User: What chemical problem does this site on the bacterial YbaB/EbfC family DNA-binding protein pose for an antibody Fv?

Target: MAGIFDTLKQLSELRKQAAQFQKLLLNKIVEVSSPGNEIKIKVNGKMEILNLEFSPEVLKPEKKEYLERLFIKTWANAQKEVEKLIRKEIKMQLPNIPF

Starting design: VH: EVQLVQSGAEVKKPGASVKVSCKASGYTFTDYWMHWVRQAPGQGLEWIGGIYPKDGRTFYRRKFQGRVTMTADTSTSTVYMELSSLRSEDTAVYYCARTDDDSPFAFGYWGQGTLVTVSS VL: DVQVTQSPSSLSASVGDRVTITCRSSQSLLGVPPHLLLSWYLHKPGKAPQLLIYEASSLESGVPDRFSGSGSGTDFTLTISSLQPEDFATYYCQQEDLGTSTFGQGTKVEIK

In silico complex, binder last:
């Protein structure tokens, strides 16, 4: 029965640590802009967009395809920055997070 | 150069225990998790558990909980895995593996494997 | 517990073929993108497993660039662009979450 008790205790501690790590990620913010600040994206460590801004210059009908391509690129850059942030946080928390 | 060198093959009877060693060199032993993975004949890779040598923390897959014990000796840079109450289905090659330099979630370095045979 | 499912279980191919292997992973309890937790390995009988790809698409140092990984969400693919004689092996994907590591069941790549 000691093995079952140790398992339940380990699972409880793991869930507590996961919740703390998720809360930490929610509070980490990345802001990425396209060249010329035509698009600005504010995103947290859980990949949730918190704010999205477009300059008036890209909101013209003739700019539709340009805006679409620029957003895809800008979002890809934002994701890369969040992934760097997640790697950094995992490395800083490594002694406290079981892997 | 990172190296993981395991102890030699073992033959055991059902109900016995086996203790496999993994001696590490070429890096700071206490900075990386060490994991154990096995492969039974005709089967895939199966993760058993891991140990953090700096403080001795262990995590085991549920099916092994209560039968497996992992320990680390920092003076010899050696990790041990002991599996008790052996059954014929525990016949496998057992590998130690260290986490990768670039990701804590990947196994970048592996020992040569230790065959454990359980037969009556 | 994390479930990791590979497809196919085996395939036959010739030297020079393009080979693709798929892996379906589980959502992370850490709340990180699953691709950060996903790795691919090559394993030959009598040899230790070899890490090929980490973080779904990052090539491990010393691994030939004919190997590539891709995927999004929980669906991932390992591609070998031009199969070589030394690539006949069993391939595994692996996901880790909350201290638990899980391998897929494996895909055996055999000579046709």
């Amino acid at each position: 029965m000691a093995g079952i008790f140790d398992t339940l205790k380990q699972l409880s501690e793991l869930r507590k640590q996961a919740a703390q790590f998720q809360k930490l990620l929610l509070n980490k913010i990345v802001e990425v802009s396209s060249p010329g600040n035509e698009i600005k994206i504010k995103v947290n460590g859980k990949m949730e967009i918190l704010n999205l801004e477009f300059s008036p210059e890209v909101l013209k009908p003739e700019k539709k395809e340009y805006l679409e391509r620029l957003f895809i690129k800008t979002w890809a850059n934002a994701q890369k920055e969040v992934e760097k942030l997640i790697r950094k946080e995992i490395k800083m928390q490594l002694p406290n997070i079981p892997f | 150069e990172v190296q993981l060198v395991q102890s030699g093959a073992e033959v055991k009877k059902p109900g016995a225990s086996v203790k496999v060693s993994c001696k590490a060199s070429g890096y700071t032993f206490t900075d990386y998790w060490m994991h154990w993975v096995r492969q039974a004949p005709g089967q895939g890779l199966e993760w058993i558990g891991g140990i953090y040598p700096k403080d001795g923390r262990t995590f085991y897959r549920r099916k092994f909980q209560g039968r497996v014990t992992m320990t680390a000796d920092t003076s010899t840079s050696t990790v041990y895995m002991e599996l008790s109450s052996l059954r014929s289905e525990d016949t496998a090659v057992y590998y130690c593996a260290r986490t990768d330099d670039d990701s804590p979630f990947a196994f970048g370095y592996w020992g040569q494997g230790t065959l454990v045979t359980v037969s009556s | 517990d994390v479930q990791v499912t590979q497809s196919p279980s085996s395939l036959s191919a010739s030297v020079g073929d393009r080979v693709t292997i798929t892996c379906r992973s589980s959502q992370s309890l850490l709340g990180v993108p699953p691709h950060l937790l996903l790795s691919w390995y090559l394993h030959k009988p009598g040899k230790a497993p070899q890490l090929l790809i980490y973080e779904a698409s990052s090539l491990e140092s010393g691994v030939p660039d004919r190997f590539s990984g891709s995927g999004s969400g929980t669906d991932f693919t390992l591609t070998i662009s031009s199969l070589q004689p030394e690539d006949f092996a069993t391939y595994y994907c692996q996901q880790e979450d909350l201290g638990t590591s899980t391998f897929g069941q494996g895909t055996k790549v055999e000579i046709k």

Expert: The binder has to cover hydrophobic side chains on the target's helices and proline-containing tail while satisfying nearby charges and exposed backbone groups. All structures and binding effects here are computed predictions rather than laboratory measurements. Numbering is sequential along each chain; binder residues are marked VH or VL, and unmarked residues are the target's.

User: What does W to K at VH position 33 do?

Expert: The tryptophan rests against P98 in the tail. The mutant is predicted to bind better and becomes the incumbent, the design that further substitutions build on. Lysine hydrogen-bonds to the F99 backbone, while VH Y52 and VH R57 take over packing against P98, the latter losing its bond to P95. Since F99 ends the modelled chain, a positive charge may suit this spot.

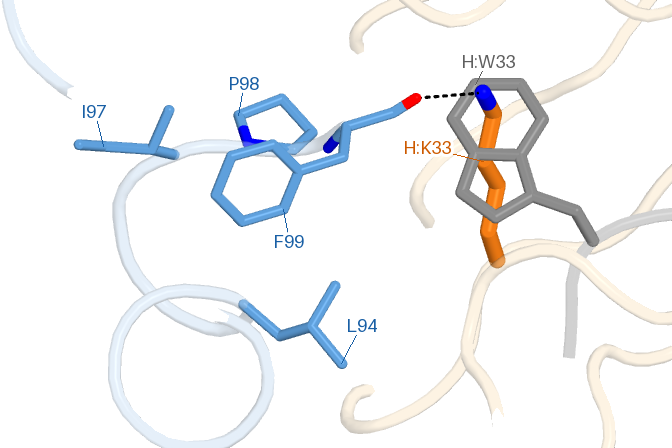
W to K at VH position 33, with the old side chain gray, the new one orange and target residues L94, I97, P98 and F99 blue. Each close-up shows one of several predicted models, with close polar atoms joined by dashes; the text follows the consensus of the predictions, so the two can differ.

User: And D to N at VH position 55?

Expert: The aspartate has no stable contact with the target. The substitution is predicted to be neutral, so the incumbent stays. Asparagine only grazes P95, apparently too lightly to matter here.

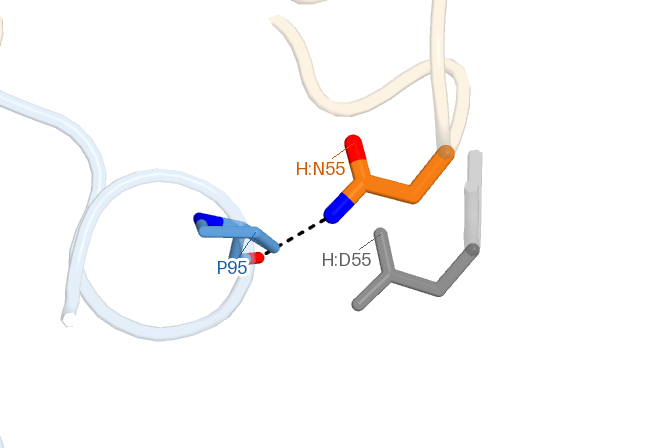
D to N at VH position 55, near P95.

User: What about G to D at VL position 99?

Expert: This glycine just brushes the target's F99. The mutant underperforms in silico and is dropped. Aspartate reaches L14 and VH Y52 leaves P98, although other tail contacts form. Placing a carboxylate against leucine probably costs hydration without supplying a polar partner.

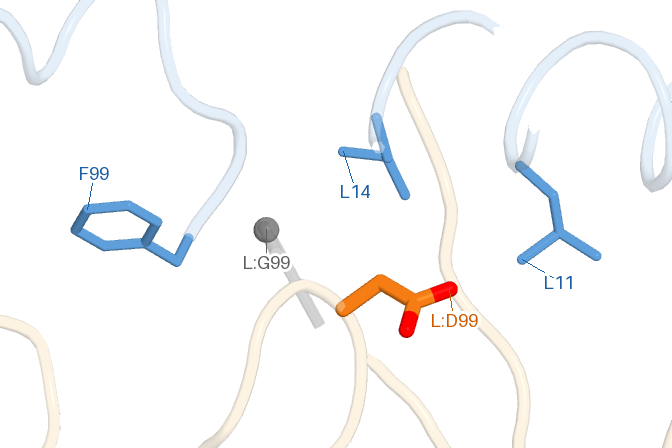
G to D at VL position 99, with L11, L14 and F99.

User: How does G to S at VL position 31 fare?

Expert: The glycine makes glancing contact with Q22. By the model, the mutant is less likely to bind, and it is set aside. No reliable arrangement of the complex emerges, so contacts cannot explain the result. The loop may need glycine's backbone freedom.

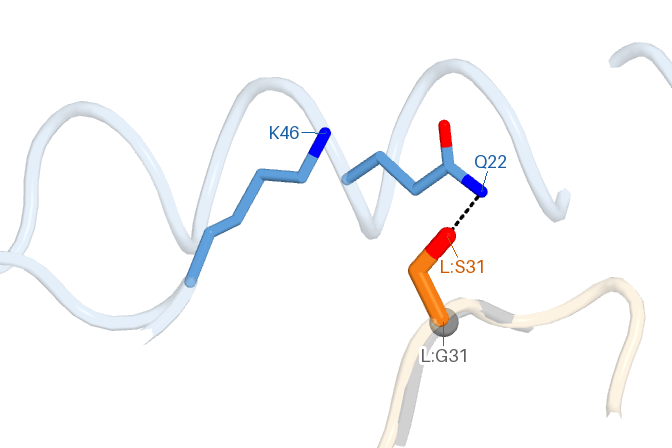
G to S at VL position 31, with Q22 and K46.

User: What happens with L to I at VL position 98?

Expert: In the incumbent, the leucine lies against L14. The substitution is expected to enhance affinity and is carried forward. Isoleucine keeps L14 and adds Q17, A18 and I97, bridging helix and tail; elsewhere, VH R62 meets T7 and VH Q65 meets D6. Branching closer to the backbone seems to suit the shape of this largely nonpolar junction.

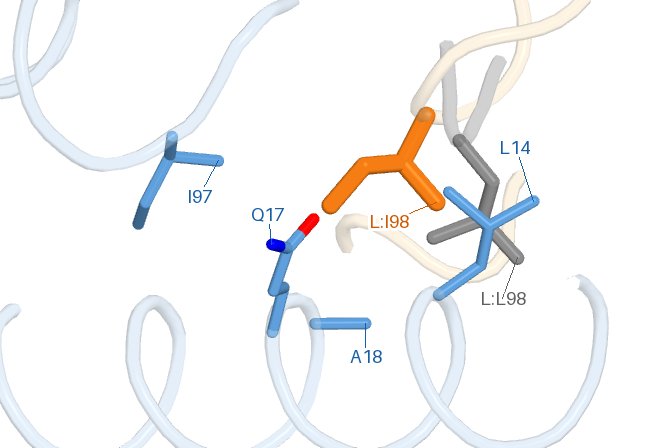
L to I at VL position 98, among L14, Q17, A18 and I97.

User: And P to I at VH position 104?

Expert: The proline, in CDR-H3, touches L94 and F99. This mutant outperforms the incumbent in silico and replaces it. Isoleucine contacts I90 and F99, and VL G99 forms a backbone hydrogen bond with P98, while VH Y52 and VH R57 come off that residue. A branched hydrophobe may fit the patch better, or removing proline may relax the loop.

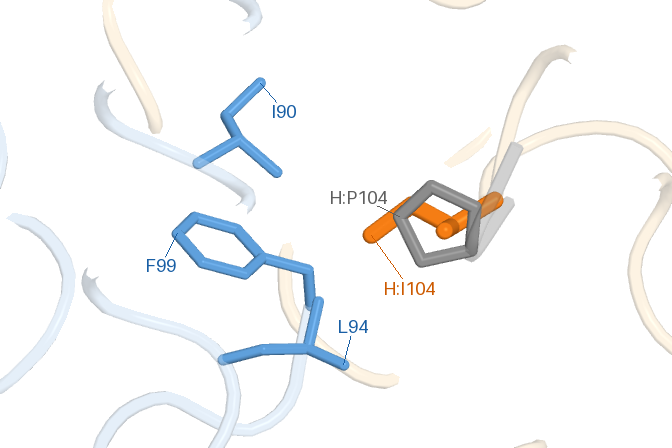
P to I at VH position 104, with I90, L94 and F99.

User: What about D to N at VH position 55 together with E to G at VL position 96?

Expert: The aspartate still lacks a steady partner, and the glutamate only skims F99. The pair is predicted to be beneficial, and both enter the incumbent. Asparagine now hydrogen-bonds to the P95 backbone, while glycine makes no lasting contact. VH K33 also settles against L94, VH Y52 against P95 and VH R57 against N96.

An amide can donate a hydrogen bond where a carboxylate cannot, and losing negative charge near the target's terminus may help. However, asparagine alone is neutral in the earlier background and the glycine is not tried alone, so neither gets sole credit.

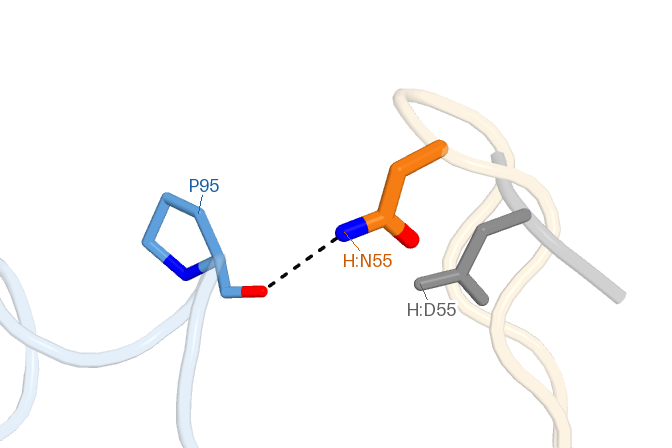
D to N at VH position 55 in the double mutant, near P95.

User: How about L to R at VL position 36 with I to W at VL position 98?

Expert: The leucine sits against E83 and I86, and the isoleucine against L14, Q17, A18, I97 and P98. The mutant is far less likely to bind, by the model, and is discarded. Its placement on the target is too uncertain to assign contacts. Either larger side chain might disrupt packing, but this pair cannot show which.

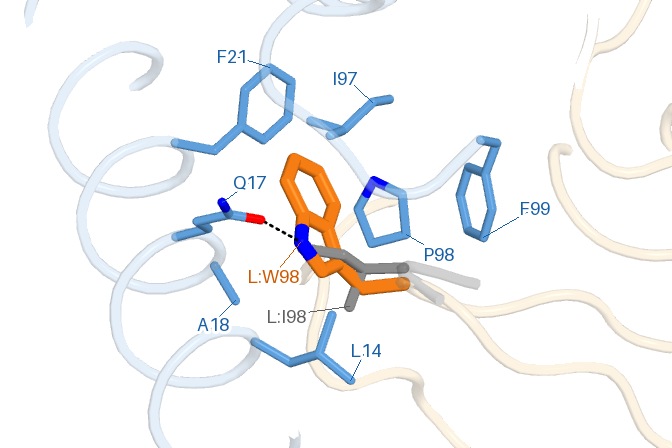
I to W at VL position 98 in the double mutant, with L14, Q17, A18, F21 and I97.

User: What does R to L at VH position 57 do?

Expert: The arginine hydrogen-bonds to the backbones of P95 and N96 and leans on N96. The substitution is predicted to be neutral, and arginine stays. Leucine instead lies against P98, so nonpolar contact may compensate for the lost bonds.

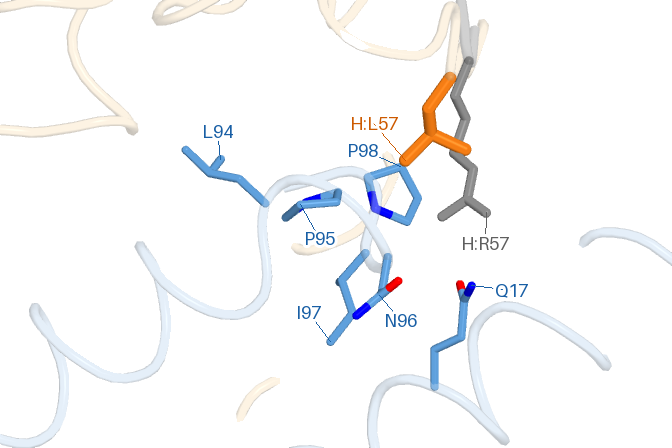
R to L at VH position 57, with P95, N96 and P98.

User: And I to W at VL position 98 by itself?

Expert: The isoleucine spans L14, Q17 and A18 on the helix and I97 and P98 in the tail. The mutant is predicted to bind far worse and is rejected. Tryptophan reaches F21 and hydrogen-bonds to Q17, but loses A18 and P98. The bonds from VL G99 to P98 and VH R57 to N96 also disappear, suggesting that the bulky ring displaces the tail. This substitution could by itself account for the result with arginine at VL position 36.

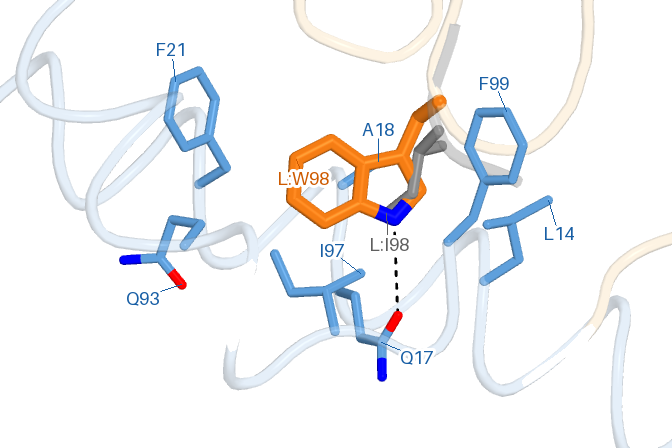
I to W at VL position 98, with L14, Q17, F21 and I97.

User: What happens with P to S at VL position 33?

Expert: The proline lightly touches M47 and I86. The substitution is expected to reduce affinity, so proline remains. Serine holds no steady contact, and VH R57 stops packing against N96. Proline probably helps shape CDR-L1 while offering a little nonpolar surface.

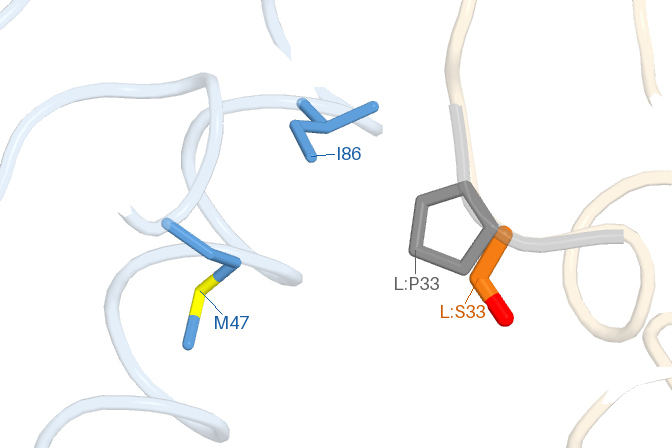
P to S at VL position 33, near M47 and I86.

User: How does D to V at VL position 97 fare?

Expert: The aspartate has only marginal contact with P98 and F99. The mutant underperforms severely in silico and is not kept. Valine still grazes F99, but VH N55 and VH R57 lose their hydrogen bonds to P95. The local contacts do not explain so large an effect; aspartate may support the conformation of CDR-L3.

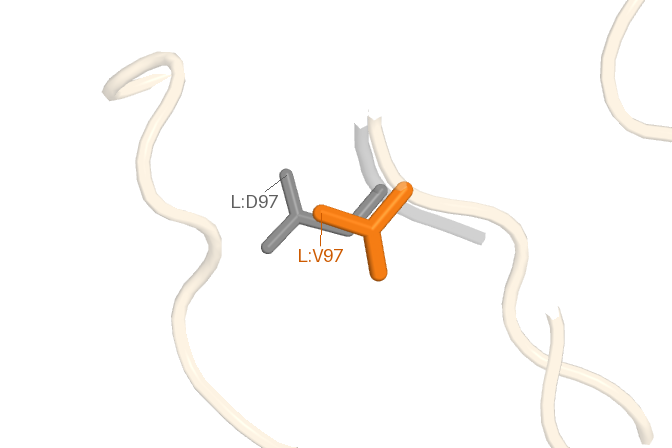
D to V at VL position 97, with no target residue close enough to be drawn.

User: What about L to N at VL position 29?

Expert: The leucine hydrogen-bonds to Q22 through its backbone. The mutant is predicted to bind about as well, leaving the incumbent unchanged. Asparagine preserves that bond, which presumably depends little on the side chain.

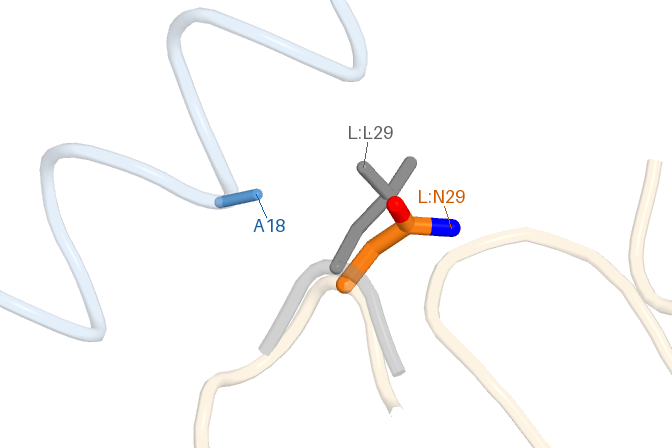
L to N at VL position 29, near A18.

User: And H to S at VL position 35 with I to L at VL position 98?

Expert: The histidine hydrogen-bonds to E83, and the isoleucine links the helix around A18 to I97 and P98. The pair is predicted to be deleterious, and neither is retained. Serine scarcely reaches E83. Leucine gains F99 but gives up Q17 and P98, while VH K33 loses its bond to F99. The earlier preference for isoleucine suggests that the reversal contributes, but the serine's share is unresolved.

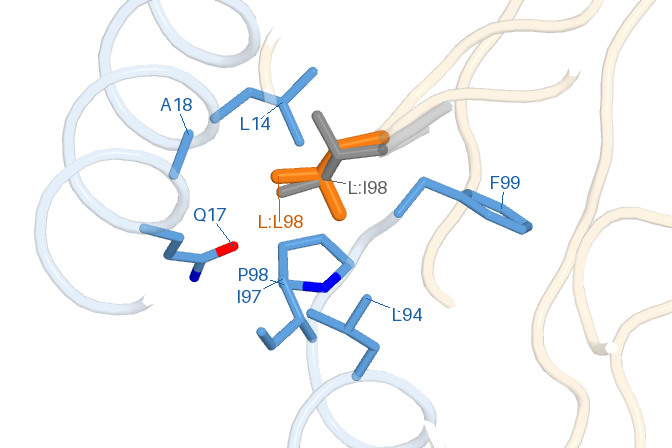
I to L at VL position 98, with L14, Q17, A18, I97, P98 and F99.

User: What does L to F at VL position 36 do?

Expert: The leucine covers E83 and I86. The mutant is predicted to bind worse, so leucine stays. Phenylalanine extends to R87 and I90, but VH K33 and VH Y52 leave L94, and VH N55 loses its bond to P95. The ring may shift the binder toward the helix at the tail's expense.

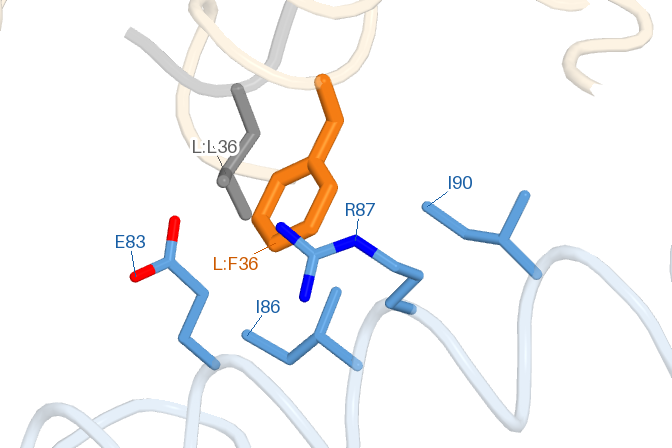
L to F at VL position 36, with E83, I86, R87 and I90.

User: Which design comes out best overall?

Expert: The incumbent, which is predicted to bind far better than the start, with a confidently modelled interface. In VH it carries W to K at position 33, D to N at position 55 and P to I at position 104; in VL, E to G at position 96 and L to I at position 98.

Final design: VH: EVQLVQSGAEVKKPGASVKVSCKASGYTFTDYKMHWVRQAPGQGLEWIGGIYPKNGRTFYRRKFQGRVTMTADTSTSTVYMELSSLRSEDTAVYYCARTDDDSIFAFGYWGQGTLVTVSS VL: DVQVTQSPSSLSASVGDRVTITCRSSQSLLGVPPHLLLSWYLHKPGKAPQLLIYEASSLESGVPDRFSGSGSGTDFTLTISSLQPEDFATYYCQQGDIGTSTFGQGTKVEIK

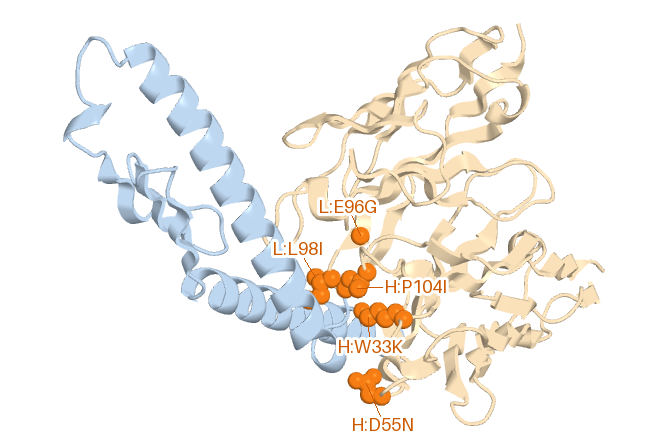
The final complex, with the target pale blue, the binder pale orange and side chains that differ from the start as orange spheres.

User: What does this target want from a binder?

Expert: The predictions favor well-fitted hydrophobes: VL I98 between helix and tail, VH I104 beside VH F105 on I90 and F99, and VL L36 on E83 and I86. They also favor hydrogen-bond donors facing the tail's backbone, notably VH K33, and VH N55 when accompanied by VL G96. Polar contacts from VL H35 to E83 and VL E55 to R87 round out the modelled interface, while VH position 57 tolerates leucine and VL position 29 asparagine.

They disfavor tryptophan at VL position 98, phenylalanine at VL position 36 and aspartate at VL position 99, despite the new contacts each makes. They also favor keeping VL G31, VL P33 and VL D97, which hardly touch the target but may hold the binding loops in shape.